The target is the phosphate transport system regulatory protein PhoU, from Actinomycetota.

Target sequence: MQYQSDYILRLIEQMGGLIRRATEKMRTGGAEEPYELADQAIGLALDMDPSIASRLSPQSLASLLELGNLDDRVVELVAQAIELEADVLQSGGELIAADVRRDQANAVRSLLGPMHAN

Starting binder sequence: DDDEVRRLRRFLRRAAARYPRYFPIFAPMFDQMSDRSLKRMLERRRRRARRRGEDGGEDDPADFAQRLIELAADLAELGPDAFAAFFRLLISNA

Folding the sequences together gives this model.
Amino acid sequence: MQYQSDYILRLIEQMGGLIRRATEKMRTGGAEEPYELADQAIGLALDMDPSIASRLSPQSLASLLELGNLDDRVVELVAQAIELEADVLQSGGELIAADVRRDQANAVRSLLGPMHAN
Amino acid sequence: DDDEVRRLRRFLRRAAARYPRYFPIFAPMFDQMSDRSLKRMLERRRRRARRRGEDGGEDDPADFAQRLIELAADLAELGPDAFAAFFRLLISNA
Repeated sequence: MQYQSDYILRLIEQMGGLIRRATEKMRTGGAEEPYELADQAIGLALDMDPSIASRLSPQSLASLLELGNLDDRVVELVAQAIELEADVLQSGGELIAADVRRDQANAVRSLLGPMHAN
Repeated sequence: DDDEVRRLRRFLRRAAARYPRYFPIFAPMFDQMSDRSLKRMLERRRRRARRRGEDGGEDDPADFAQRLIELAADLAELGPDAFAAFFRLLISNA
């Protein structure tokens, strides 16, 4: 129990750090590193190859995260990481893939309660 | 509730039958899960739905079975490593 609580807090910190780094690298013009950092965050959350997440339909990805019983903060960070991947894909001209990633992030966020008025 | 788990098992087997290639894998896999594990999974799904404000929404065992089988099929199509990850998640819910 104590190790599980410590693990979740460390996971949130690690994912948050990767996402912040990816966001900063996006602003300085890099494309490949931000995608890799977002993938690392997703892989940490799922404990699996992040390419599995990108290859699932939005509905199946949401089902996977729900089955994993992830902390809501982790779920939100996964959605943010996927949105960063969408941003990278969009900037590289991969518009269909970017749209799919945004649909995946939306499906992931649908697992969360009414944390936002909108 | 024992009736709810019995319904869930029936729905899982029915949904798995829609994937004849994977039915020999899916049916025994879910049959081996204890009633306690399946009930726990249903309860977790319902708690998450209540937190989202969806009280009358997706608490139907049939919908849960369909979603679970669809996920299993999608992961099986991606390959053995993806499906092994699915199996690991099922075990962790036991």

All structures and binding outcomes described here were computed, and none was measured.

## Candidate 1: positions 67 and 71

Tyrosines went in place of the binder's Arg67 and Leu71, both in helix 4. Predicted affinity fell sharply. Leu71 had rested on the target's Ser60, Ser63 and Leu64, while Arg67 had only grazed the surface. Both tyrosines made hydrogen bonds and packed against the target, but the binder's Asp74 lost its hydrogen bond to target Ser60. The rings may have been too bulky for the helix to sit as before. The starting design remained the incumbent.

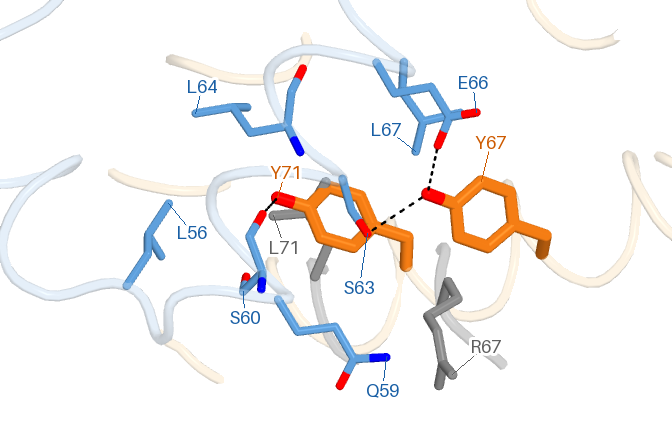
Tyrosines in place of binder Arg67 and Leu71 near target Ser60, Ser63, Leu64 and Glu66, with old side chains gray, new ones orange and target residues blue. Here and below, any dashes link polar atoms that lie close in one sampled model; the text counts only contacts that most of the models share.

## Candidate 2: positions 75 and 89

With phenylalanine in place of Leu75 in helix 4 and serine in place of Leu89 in helix 5, predicted affinity dropped steeply. The phenylalanine reached beyond target Leu56 to Met48, Ile52 and Leu64. The serine, however, gave up the leucine's packing on target Leu64 and Leu67. Uncovering that hydrophobic patch was a plausible cost, though the ring could also have contributed. Neither mutation was kept.

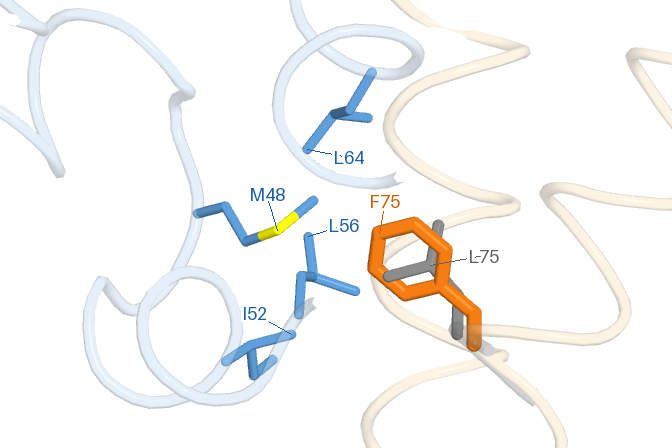
Phenylalanine in place of binder Leu75, with target Met48, Ile52, Leu56 and Leu64.

## Candidate 3: positions 59 and 74

This candidate put glycine in place of Asp59, in a binder loop, and glutamate in place of Asp74, in helix 4. Predicted affinity rose. Position 59 made no lasting target contact in either form. Asp74 had hydrogen-bonded to target Ser60; glutamate, one methylene longer, kept that bond and also reached the side chain and backbone of target Ser57. The extra reach was the more visible explanation, although a loop effect could not be excluded. Both mutations entered the new incumbent.

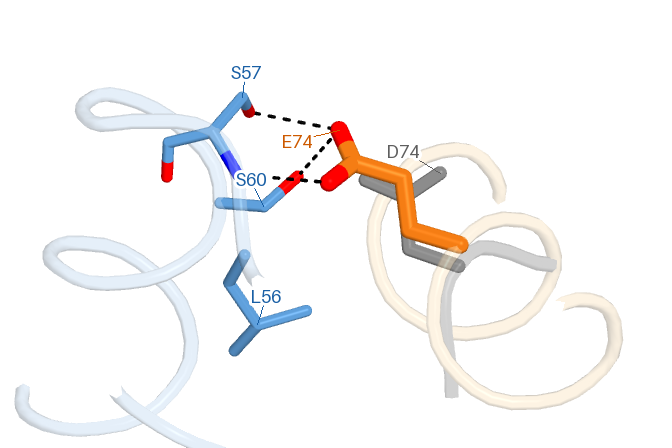
Glutamate in place of binder Asp74, with target Leu56, Ser57 and Ser60.

## Candidate 4: positions 68 and 78

Lysine in place of Leu68 and asparagine in place of Leu78, both in helix 4, brought a large fall in predicted affinity. The complex could not be modelled with confidence. In the incumbent, Leu78 lay against target Arg55 and Leu68 only brushed target Leu67. Making both leucines polar might have weakened the binder's own core as well as its interface, and the pair was dropped.

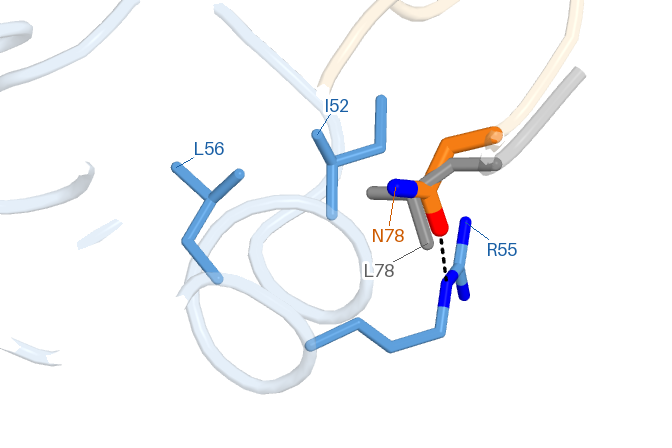
Asparagine in place of binder Leu78, with target Ile52, Arg55 and Leu56.

## Candidate 5: positions 45 and 93

Serine went in place of Arg45 in helix 3, and alanine in place of Asn93 in helix 5. Predicted affinity held about level. The serine replaced a salt bridge to target Glu66 with a hydrogen bond, and the binder's Arg67 picked up a salt bridge to that glutamate, perhaps compensating. Ala93 touched target Leu67, whereas the asparagine had touched Gly68. The incumbent stayed.

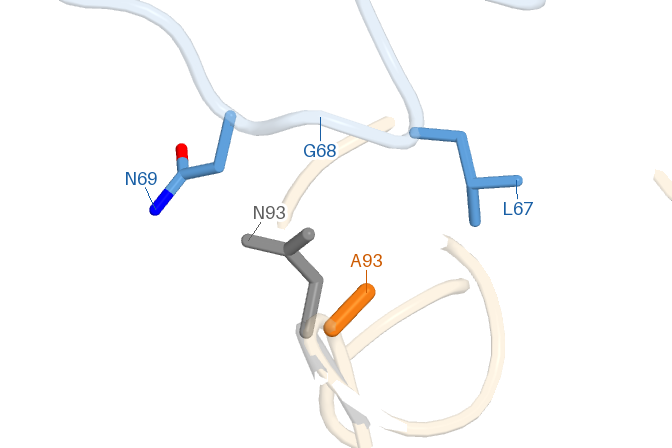
Alanine in place of binder Asn93, with target Leu67, Gly68 and Asn69.

## Candidate 6: positions 71 and 74

The mutations were asparagine in place of Leu71 and leucine in place of Glu74. Predicted affinity fell a long way, and no reliable binding arrangement emerged. Leu71 had covered target Leu56, Ser60, Ser63 and Leu64, while Glu74 had bonded to Ser57 and Ser60. The pair seemed to invert the chemistry of helix 4, offering an amide to the target's leucines and a hydrocarbon to its hydroxyls. It was discarded.

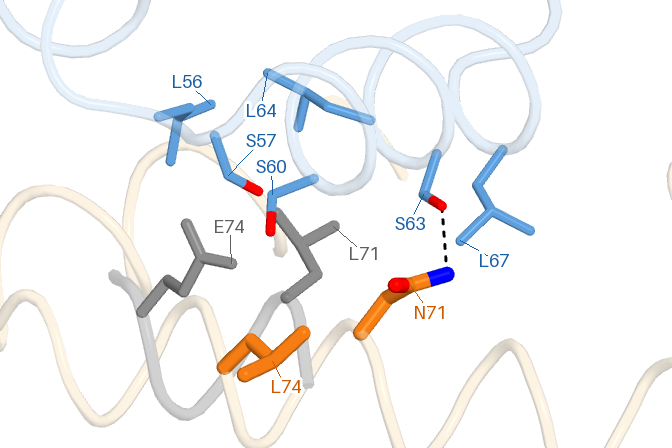
Asparagine in place of binder Leu71 and leucine in place of Glu74, with target Leu56, Ser57, Ser60, Ser63 and Leu64.

## Candidate 7: positions 67 and 74

Histidines in place of Arg67 and Glu74 lowered predicted affinity greatly. Arg67 had hydrogen-bonded to target Gln59, whereas His67 only skimmed Ser63 and Glu66. His74 held target Ser60 but lost Ser57, and the binder's Leu71 came off target Leu56. The rings probably could not match the reach of the flexible side chains, and the incumbent stood.

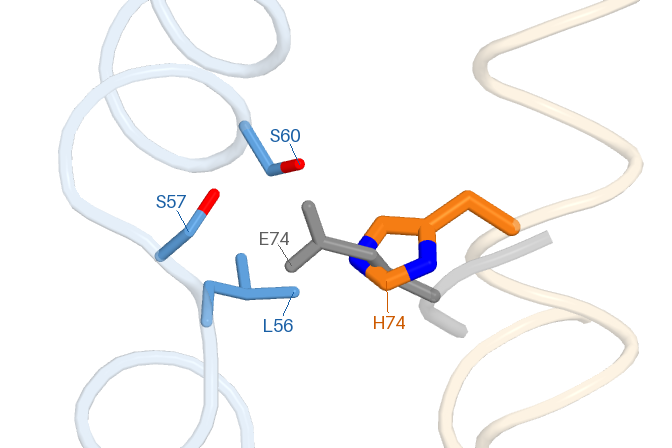
Histidine in place of binder Glu74, with target Leu56, Ser57 and Ser60.

## Candidate 8: positions 52 and 93

Next came tyrosine in place of Arg52, in helix 3, and methionine in place of Asn93. The fall in predicted affinity was large. Arg52 had lain along target Leu111, Leu112 and Gly113, bonding to the backbone of Leu111. The tyrosine left Leu111 and bonded to the backbone of Leu112. Met93 packed on target Leu67, and both it and the binder's Leu89 lost touch with target Gly68. These modest shifts did not readily explain so large a loss. Neither mutation was retained.

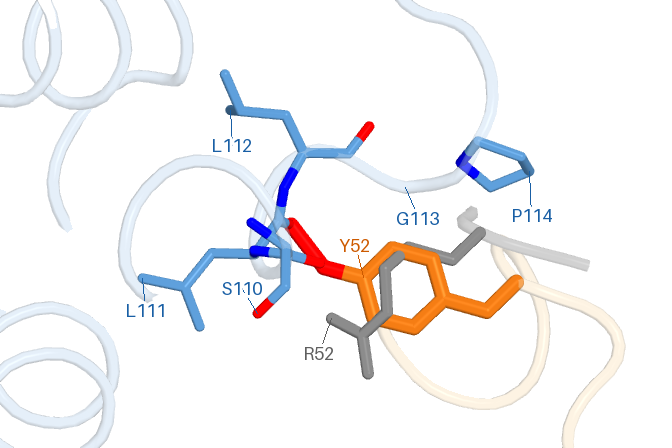
Tyrosine in place of binder Arg52, with target Ser110 through Pro114.

## Candidate 9: positions 89 and 90

Helix 5 received phenylalanine in place of Leu89 and aspartate in place of Leu90. Predicted affinity declined steeply. Both leucines had packed on target Leu67, and neither replacement did: the phenylalanine kept Leu64 and Gly68 and added Leu46, while the aspartate made no stable contact. Losing cover over target Leu67 and putting a charge near it were likely costs. The incumbent was unchanged.

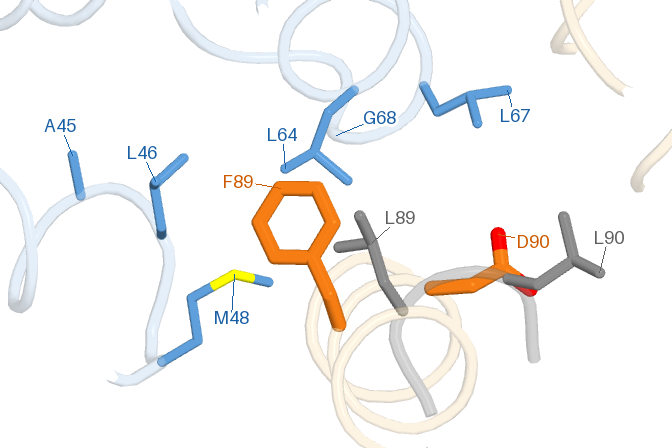
Phenylalanine in place of binder Leu89 and aspartate in place of Leu90, with target Leu46, Leu64, Leu67 and Gly68.

## Candidate 10: positions 74 and 82

With glutamine in place of Glu74 and lysine in place of Ala82, in helix 5, predicted affinity fell. Gln74 preserved the hydrogen bonds to target Ser57 and Ser60 and added packing on Leu56. Lys82 kept the alanine's contact with target Ile52 and formed a salt bridge to Asp49. The contacts did not account for the decline, though a neutral amide may accept hydrogen bonds less strongly than a carboxylate. The pair was set aside.

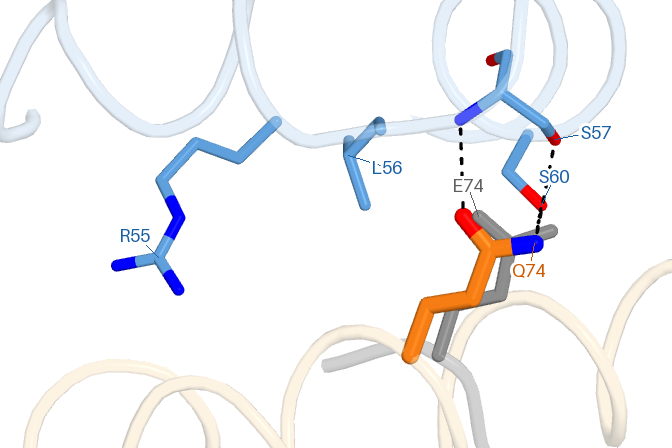
Glutamine in place of binder Glu74, with target Arg55, Leu56, Ser57 and Ser60.

## Candidate 11: positions 45 and 89

Histidine went in place of Arg45, and methionine in place of Leu89. Predicted affinity rose. His45 still packed on target Glu66, with a hydrogen bond replacing the salt bridge. Met89 touched target Leu64, Leu67 and Gly68 as the leucine had, and its flexible, unbranched chain may have fitted them better. The binder's Arg51 gained a hydrogen bond to the backbone of target Leu111, while its Arg52 lost packing there. The two mutations could not be credited separately, and both passed into the new incumbent.

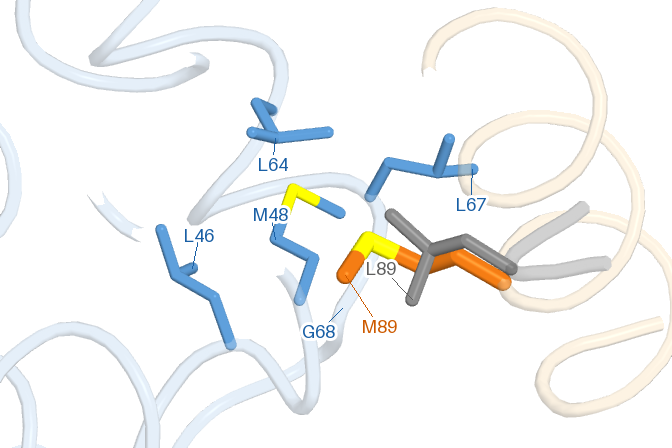
Methionine in place of binder Leu89, with target Leu46, Met48, Leu64, Leu67 and Gly68.

## Candidate 12: positions 44 and 45

Glutamine in place of Arg44 and serine in place of His45, neighbors in helix 3, sent predicted affinity down sharply. Gln44 packed on target Asn69 as the arginine had, but Ser45 scarcely reached target Glu66. The binder's Arg51 lost its backbone bond, and its Met89 and Asn93 left target Gly68. Serine at 45 had been tolerated in candidate 5, so the loss might have reflected giving up histidine, losing Arg44, or both. The incumbent held.

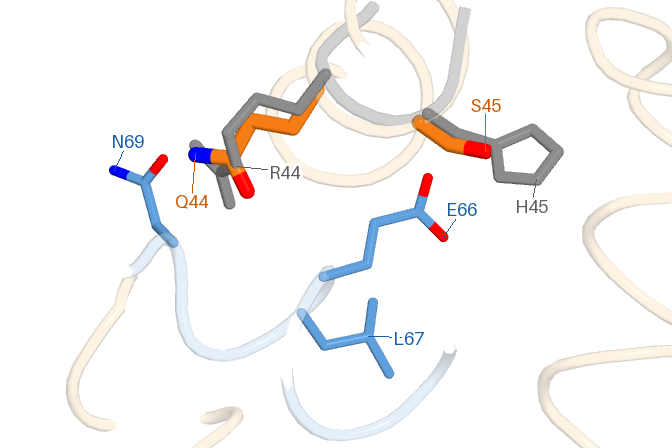
Glutamine in place of binder Arg44 and serine in place of His45, with target Glu66, Leu67 and Asn69.

## Candidate 13: positions 44 and 85

Glutamines went in place of Arg44 and of Ala85, in helix 5. Predicted affinity went down. Gln85 kept the alanine's contact with target Met48, adding packing on Ile52 and a hydrogen bond to the backbone of Asp49. Gln44, however, barely met target Asn69, and the binder's Met89 and Leu90 lost target Gly68 and Leu67, respectively. The new contacts apparently did not make up for these losses, and neither mutation was kept.

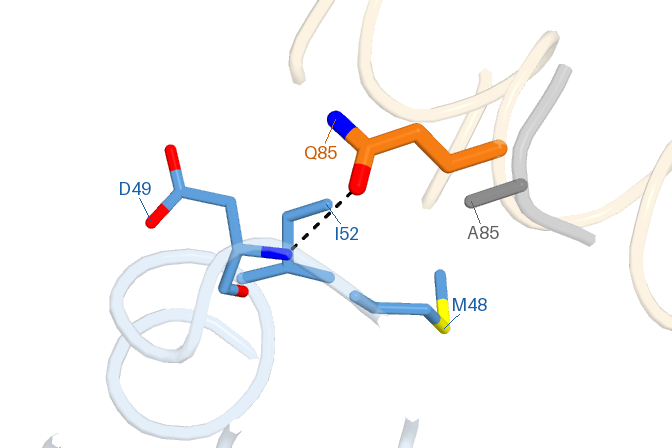
Glutamine in place of binder Ala85, with target Met48, Asp49 and Ile52.

## Candidate 14: positions 44 and 70

This time glutamines stood in place of Arg44 and of Glu70, in helix 4, and predicted affinity fell. Position 70 hardly touched the target in either form. Gln44 stayed on target Asn69 and gained a hydrogen bond to the backbone of Glu66, but the binder's Met89 and Asn93 slipped off target Gly68, suggesting a small change in how helix 5 sat. The incumbent remained.

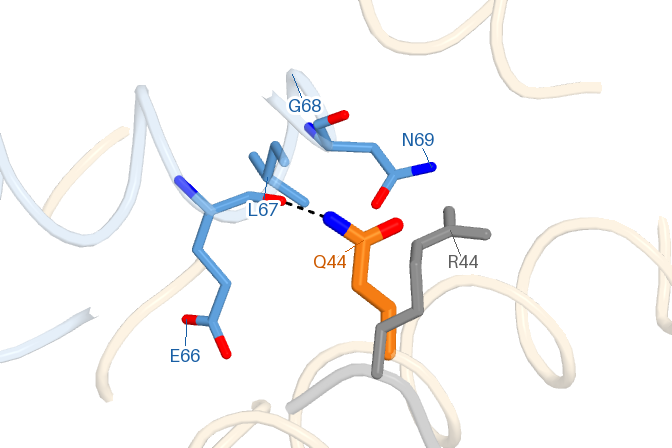
Glutamine in place of binder Arg44, with target Glu66 through Asn69.

## Candidate 15: positions 44 and 55

Glutamine in place of Arg44 was paired with proline in place of Asp55, in a binder loop. The result was a fall in predicted affinity. Neither residue at 55 engaged the target, and Gln44 still packed on target Asn69. Every candidate carrying Gln44 had now lost ground, along with the contact between binder Met89 and target Gly68. That implicated the loss of Arg44, whose charge may have suited this acidic region, although it was never changed alone. The pair was dropped.

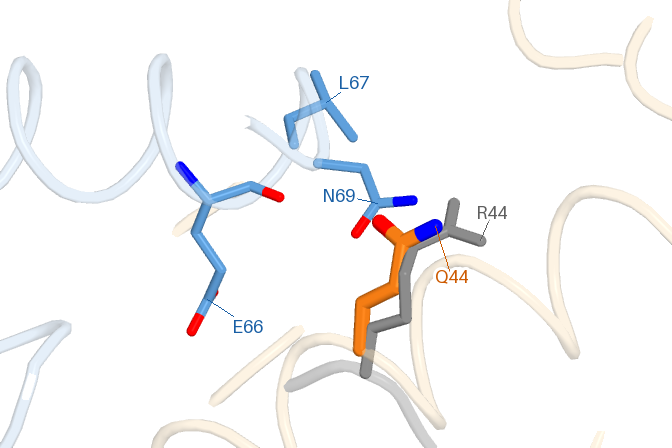
Glutamine in place of binder Arg44, with target Glu66, Leu67 and Asn69.

## Candidate 16: positions 3 and 70

Alanine in place of Asp3, in helix 1, and glutamine in place of Glu70 left predicted affinity essentially unchanged. Position 3 had no lasting target contact, and Gln70 merely brushed target Ser60, much as the glutamate had. The incumbent stayed, but the apparent tolerance of Gln70 strengthened the case that losing Arg44 had hurt candidate 14.

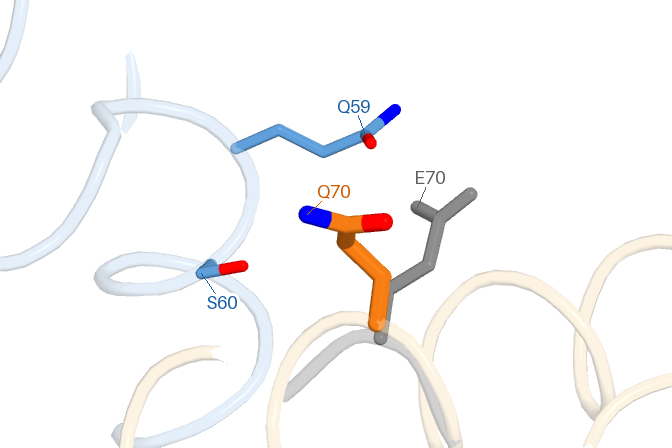
Glutamine in place of binder Glu70, with target Gln59 and Ser60.

## Candidate 17: positions 71 and 93

Tyrosine went in place of Leu71, and isoleucine in place of Asn93. Predicted affinity plunged, and the binder's position on the target became uncertain. Isoleucine's side chain could not have replaced the asparagine's hydrogen bond to the backbone of target Leu67. Tyr71 had also featured in the large fall of candidate 1, suggesting that the site between target Leu56 and Leu64 suited a compact aliphatic residue. Both mutations were discarded.

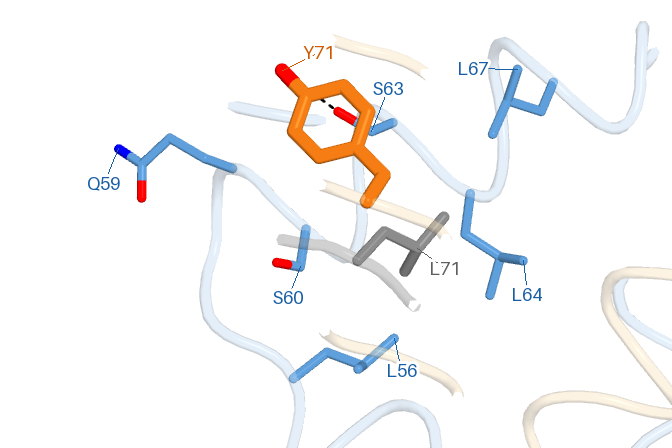
Tyrosine in place of binder Leu71, with target Leu56, Ser60, Ser63, Leu64 and Leu67.

## Candidate 18: positions 64 and 88

Asparagines in place of Phe64, in helix 4, and Arg88, in helix 5, produced a steep drop in predicted affinity. Arg88 had hydrogen-bonded to the backbone of target Asp47, and neither asparagine maintained any target contact. Phe64 had only grazed target Glu66, so any cost of removing it may have lain in the binder's own packing. The incumbent stood.

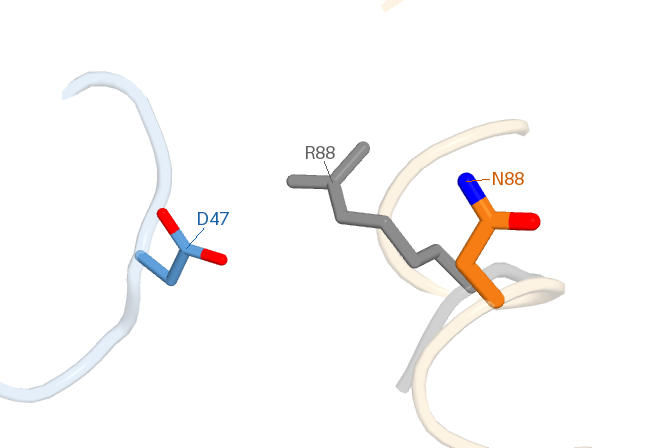
Asparagine in place of binder Arg88, with target Asp47.

## Candidate 19: positions 51 and 71

With glutamine in place of Arg51, in helix 3, and arginine in place of Leu71, predicted affinity fell heavily. No trustworthy model of the complex resulted. Arg51 had formed a salt bridge to target Asp72, which glutamine could not reproduce, and had bonded to the backbone of Leu111. Arg71 put a charge where leucine had met target Leu56 and Leu64. Either could have been costly, and neither was kept.

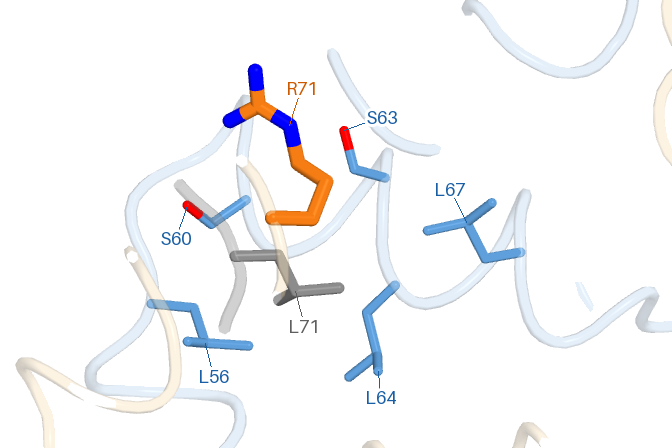
Arginine in place of binder Leu71, with target Leu56, Ser60, Ser63, Leu64 and Leu67.

## The best design

Candidate 11 was the best overall, with a confidently modelled interface and higher predicted affinity than the start. It carried histidine in place of Arg45, glycine in place of Asp59, glutamate in place of Asp74 and methionine in place of Leu89.

Final sequence: DDDEVRRLRRFLRRAAARYPRYFPIFAPMFDQMSDRSLKRMLERHRRRARRRGEDGGEGDPADFAQRLIELAAELAELGPDAFAAFFRMLISNA

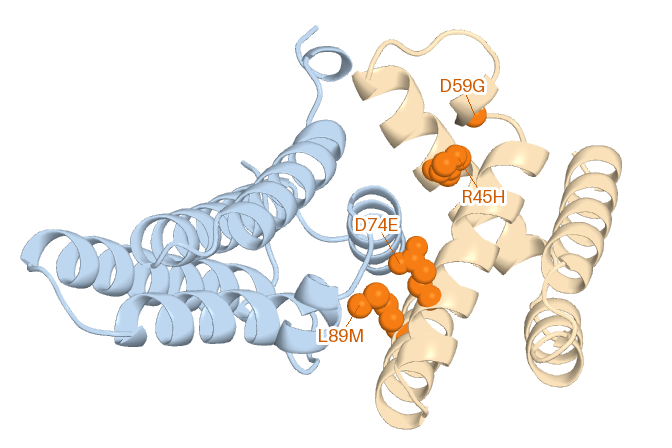
The final complex, with the target pale blue, the binder pale orange and the side chains that differ from the start as orange spheres.

## What the predictions favored

The predictions favored a hydrophobic face on binder helices 4 and 5, covering target Met48, Ile52, Leu56, Leu64 and Leu67. Leu71 sat at its center, and every candidate with tyrosine, asparagine or arginine there lost heavily, though always alongside another mutation. Leucines at binder positions 75, 78 and 90, Phe86, alanines at 82 and 85, and methionine or leucine at 89 completed the face.

Around it, the favored binder residues were polar groups with enough reach: glutamate at 74 for target Ser57 and Ser60, histidine at 45 for target Glu66, and arginine at 88 for the backbone of target Asp47. Helix 3 did best with its arginines at 44, beside target Asn69, and at 48 and 51, paired with target Asp72.

The predictions argued against polar or charged replacements in the hydrophobic face, aromatic rings in place of its leucines, and glutamine in place of Arg44. Added contacts were a poor guide by themselves, since several candidates gained hydrogen bonds or a salt bridge while their predicted affinity fell.